The target is the HARP domain of Drosophila melanogaster SWI/SNF-related matrix-associated actin-dependent regulator of chromatin subfamily A-like protein 1.

Target sequence: PVAVLLGNSITCNLYLISTHRFAAQTSGYHEQLVTVFKNMPTKCYDGQTRIWSFDLSDYQSLKTHAADLKPYVHMNGIP

Starting antibody Fv, numbered sequentially along each chain: VH: QVQLVQSGAEVKKPGASVKVSCKASGYTFTDNDFNWVRQATGQGLEWMGWMDIKDDMFGYAQKFQGRVTMTRNTSISTAYMELSSLRSEDTAVYYCARSETIEEIPSPLAMGVWGQGTTVTVSS VL: QSVLTQPPSVSAAPGQKVTISCSGSSSNFGNNGVYWYQQLPGTAPKLLIYSTNIRASGIPDRFSGSKSGTSATLGITGLQTGDEADYYCGTPDQYAYFDYVFGGGTKLTVL

All structures and outcomes here are computed predictions, and none has been checked by experiment.

What does heavy-chain M57D+F58T do to the starting design, the initial baseline? Both residues sit in CDR-H2, with unknown contacts because this antibody cannot be reliably placed on the target.

Result: The design underperforms in silico and is set aside. Its placement is also uncertain, so no contacts explain the cost of making these two hydrophobic positions polar.

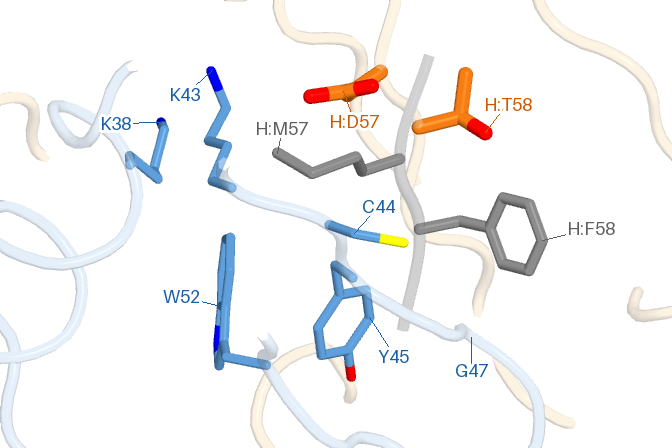
Heavy-chain M57D+F58T, with old side chains gray, new ones orange and target residues, including K43, Y45 and W52, blue. These views use one predicted model apiece and draw its polar contacts as dashes; only those that persist from model to model count as bonds in the text.

How does light-chain Y95N+F98L fare? It replaces two CDR-L3 aromatics, whose partners are likewise unknown, with an amide and an aliphatic side chain.

Result: It scores about level with the baseline, which stays. There is still no dependable binding geometry to interpret.

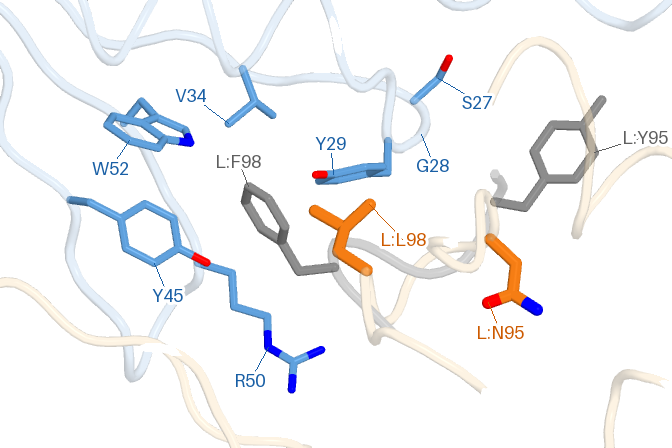
Light-chain Y95N+F98L, shown with target Y29, V34, Y45 and R50.

What follows from heavy-chain P106L + light-chain N53S? These positions lie in CDR-H3 and CDR-L2, again without known contacts.

Result: The modelled interface improves, and both mutations enter the baseline. The antibody now has a defined placement, with heavy-chain L106 resting against target K38 and hydrogen-bonding through its backbone to target T35. Light-chain S53 makes no consistent contact. Replacing proline frees the backbone and adds an amide hydrogen, which may help, though neither mutation is tested alone.

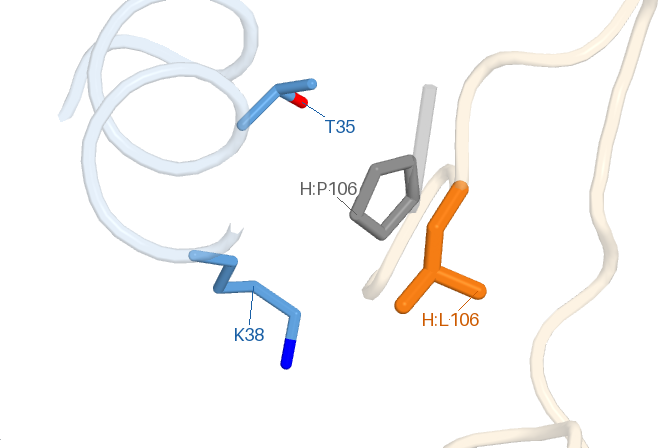
Heavy-chain P106L beside target T35 and K38.

What is the effect of heavy-chain M57D + light-chain Q94I? In the baseline, the methionine lies against target Y45 and W52, and the CDR-L3 glutamine against target I10.

Result: This design is expected to be a much weaker binder and is dropped. It has no reliable placement. Putting a charge against two aromatic rings is a plausible cause, but the mutations are not separated here.

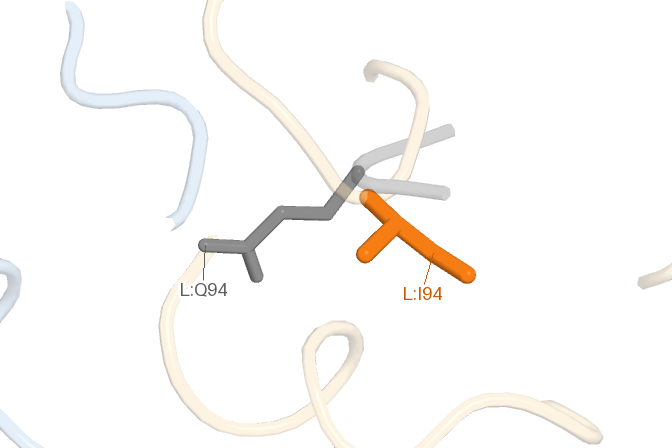
Light-chain Q94I, with the earlier binder overlaid on the new pose and no target residue near enough to draw.

How does CDR-L3 respond to light-chain P92W+F98W? The proline contacts target Y29, while the phenylalanine meets target G28, Y29 and R50.

Result: The design scores far below the baseline, and its position on the target becomes uncertain. Two tryptophans may crowd target Y29, or the loop may need its proline for shape.

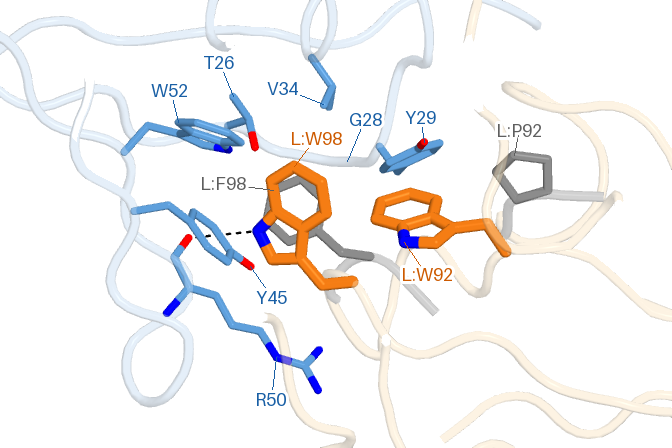
Light-chain P92W+F98W, shown with target G28, Y29, Y45 and R50.

What happens with heavy-chain L109G + light-chain N31S? The CDR-H3 leucine touches target Y29. The CDR-L1 asparagine hydrogen-bonds to the backbone of target N8 and leans on target Y72.

Result: The pair is predicted to be harmful and leaves no trustworthy pose. Both replacements are smaller and probably give up contacts, and glycine may also loosen CDR-H3.

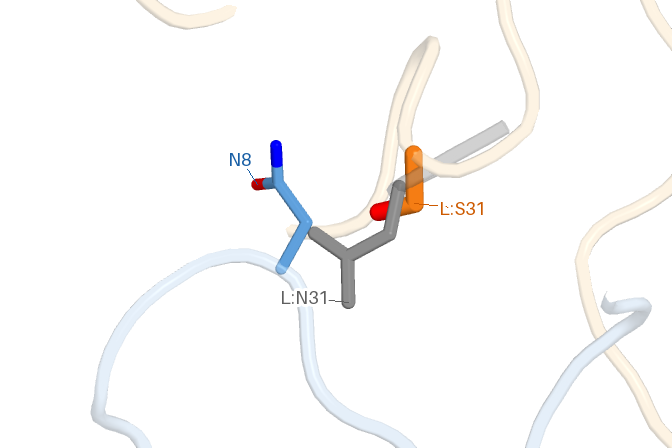
Light-chain N31S near target N8, with the earlier binder overlaid on the new pose.

Where does heavy-chain S107K+L109F rank? In CDR-H3, the serine hydrogen-bonds to target E31 and the leucine adjoins target Y29.

Result: It is predicted to be harmless but no better, so the baseline stands. The phenylalanine keeps the contact with target Y29, while the lysine only grazes target E31. The antibody shifts, and among other changes target R50 trades a salt bridge with light-chain D99 for a hydrogen bond with heavy-chain Q62. Gains and losses may cancel.

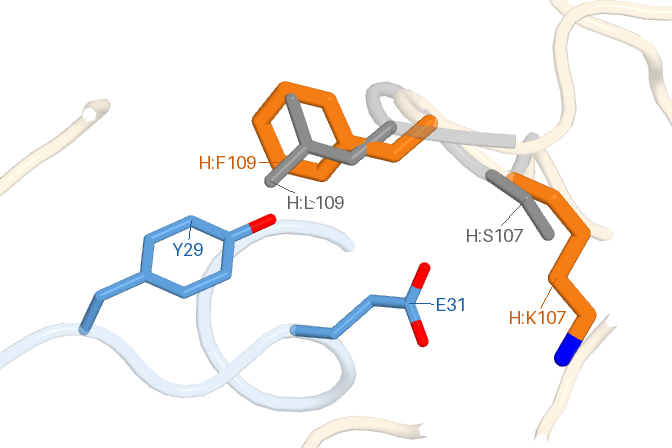
Heavy-chain S107K+L109F beside target Y29 and E31.

What comes of exchanging aromatics in CDR-H2 with heavy-chain W50F+F58W? The original tryptophan sits against target Y45, and the phenylalanine just brushes target Y45 and G47.

Result: The prediction hardly moves, and neither mutation is kept. Each new ring has the same partners as the old one, although some contacts change elsewhere. Ring size seems to matter little here.

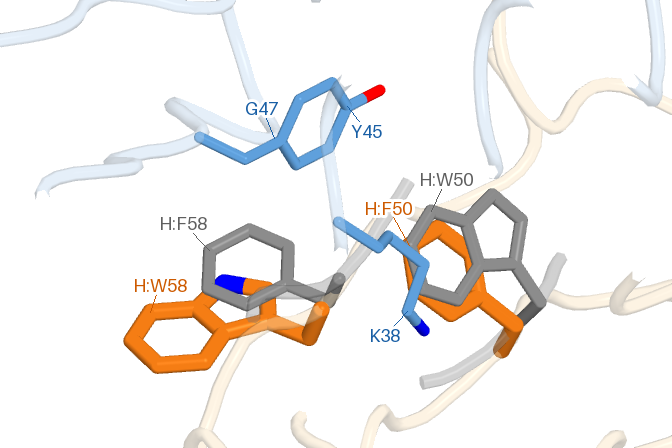
Heavy-chain W50F+F58W, shown with target K38, Y45 and G47.

How does heavy-chain P108K + light-chain F98Q compare with the baseline? The CDR-H3 proline rests on target E31, and the phenylalanine on target G28, Y29 and R50.

Result: The modelled interface deteriorates, with no clear placement remaining. Although lysine could pair with target E31, losing proline may disturb the loop. Glutamine may also be too polar for the surface around target Y29.

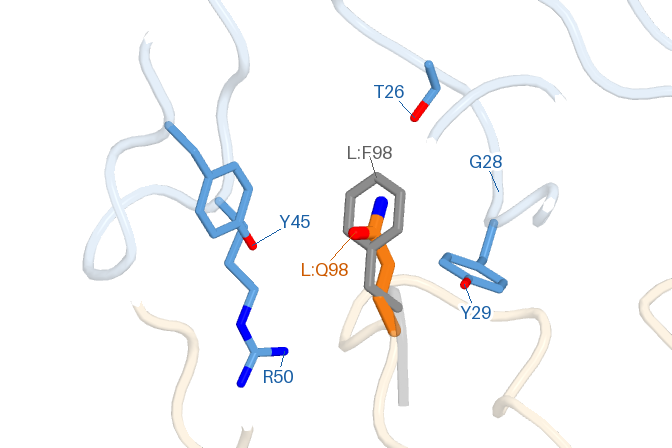
Light-chain F98Q, shown with target G28, Y29, Y45 and R50.

What does light-chain Y95N+F98M change? The tyrosine only skims target G7 and N8, while the phenylalanine contacts target G28, Y29 and R50.

Result: This design outperforms the baseline in silico and replaces it. Light-chain M98 fits against target Y29, V34 and Y45. Light-chain N95 has no steady partner, and light-chain N32 loses a hydrogen bond to the backbone of target E31. Flexible, nonpolar methionine may suit this hydrophobic patch better than a rigid ring. The earlier leucine version brings no gain, but its different baseline prevents a direct comparison.

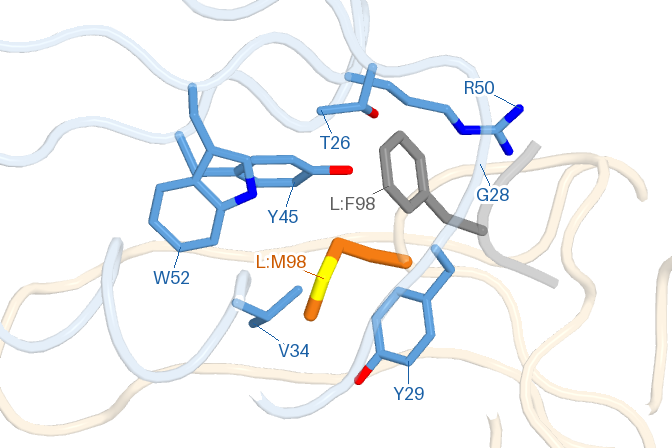
Light-chain F98M among target Y29, V34, Y45 and R50.

What is predicted for light-chain Q94I+M98E? The glutamine now touches target G28, and the methionine occupies the patch at target Y29, V34 and Y45.

Result: The design underperforms by a wide margin in silico. Light-chain I94 contacts target I10 and G28. Light-chain E98 stays against target Y29 and Y45 and hydrogen-bonds to target Y45 and W52, but no longer meets target V34. Heavy-chain S107 also loses its bond to target E31. The new hydrogen bonds probably cannot repay the cost of stripping water from a carboxylate.

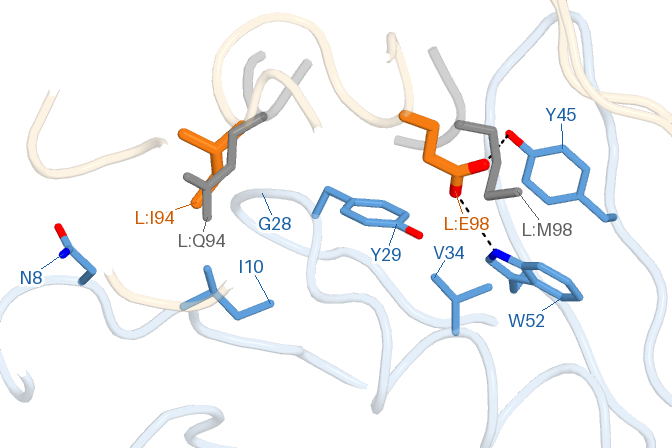
Light-chain Q94I+M98E, shown with target I10, Y29, Y45 and W52.

How does heavy-chain M57D + light-chain M98E turn out? The heavy-chain methionine spans target K43, C44, Y45 and W52, and the light-chain one meets target Y29, V34 and Y45.

Result: Much weaker binding is expected, and the antibody cannot be placed with confidence. Two acids now replace nonpolar side chains around target Y45. Every design containing either mutation scores below its baseline, suggesting that this surface disfavors negative charge, although neither is tried alone.

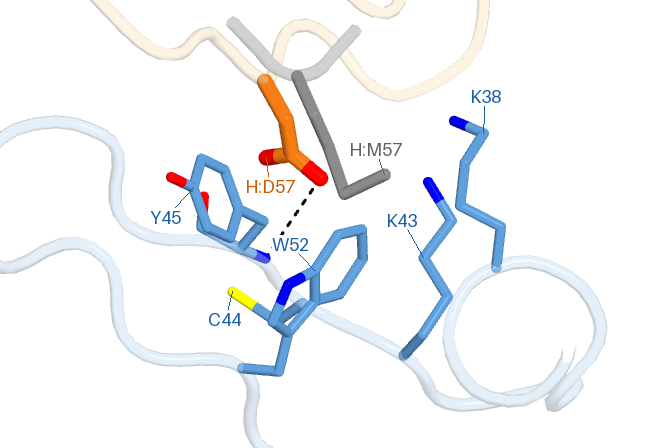
Heavy-chain M57D, shown with target K43, C44, Y45 and W52.

What difference does light-chain G33S+Q94I make? The CDR-L1 glycine has no regular partner, and the glutamine lies against target G28.

Result: The design scores about the same, leaving the baseline unchanged. The serine lightly touches target L5 and L6, and the isoleucine target S27 and G28. Light-chain Q94I thus appears tolerable, which points to the accompanying acidic mutations as the likelier cause of its two earlier large losses.

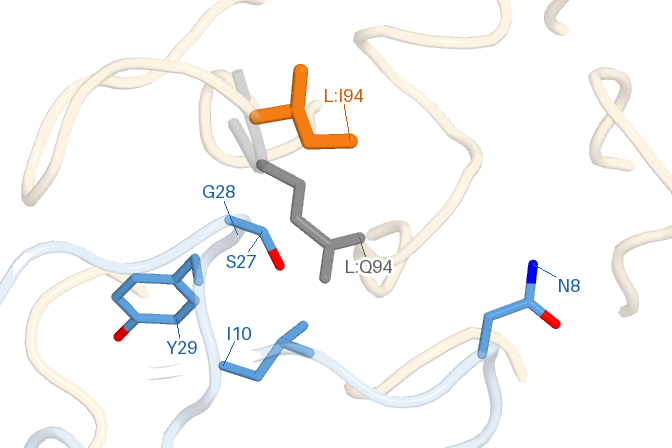
Light-chain Q94I near target I10, S27 and G28.

How does heavy-chain F58N + light-chain Y35R perform? The phenylalanine has only glancing contact with target Y45 and G47, while the CDR-L1 tyrosine hydrogen-bonds to target E31.

Result: It scores above the baseline, and both mutations are kept. Light-chain R35 forms a salt bridge with target E31, while heavy-chain N58 remains peripheral. Light-chain D99 gains packing against target R50, and heavy-chain L106 loses its backbone bond to target T35. The new charge pair is a plausible reason for the gain, though its effect is not isolated.

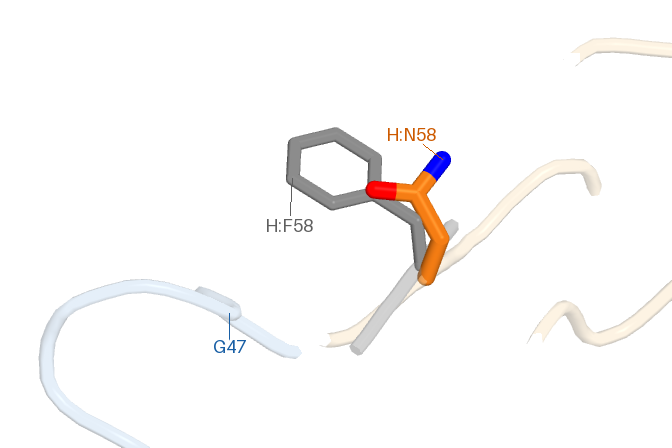
Heavy-chain F58N beside target G47.

This last design is the best overall, carrying heavy-chain F58N+P106L and light-chain Y35R+N53S+Y95N+F98M. It is expected to be a far stronger binder than the start, with moderate confidence in its modelled interface.

Final sequence: VH: QVQLVQSGAEVKKPGASVKVSCKASGYTFTDNDFNWVRQATGQGLEWMGWMDIKDDMNGYAQKFQGRVTMTRNTSISTAYMELSSLRSEDTAVYYCARSETIEEILSPLAMGVWGQGTTVTVSS VL: QSVLTQPPSVSAAPGQKVTISCSGSSSNFGNNGVRWYQQLPGTAPKLLIYSTSIRASGIPDRFSGSKSGTSATLGITGLQTGDEADYYCGTPDQNAYMDYVFGGGTKLTVL

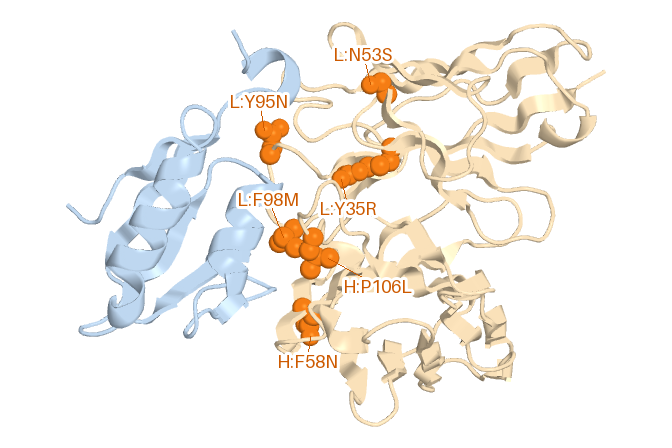
The whole final complex, with the target pale blue, the binder pale orange and side chains that differ from the start as orange spheres.

The predictions favor a nonpolar and aromatic core over target Y29, V34, Y45 and W52. Methionine suits heavy-chain 57 and light-chain 98, and an aromatic ring at heavy-chain 50 meets target Y45. Light-chain Y97, never varied, contacts all four of these target residues, while heavy-chain L109 and light-chain P92 flank target Y29.

Around that core, the predictions favor complementary charges: light-chain R35 with target E31, light-chain D99 with target R50, heavy-chain D33 and D52 with target K38, and heavy-chain D55 with target K43. Heavy-chain 58 and light-chain 94 and 95 appear more permissive. Judging from paired mutations, the changes to avoid are acids at either methionine, glutamine at light-chain 98, tryptophans at light-chain 92 and 98 together, and shrinking both heavy-chain L109 and light-chain N31.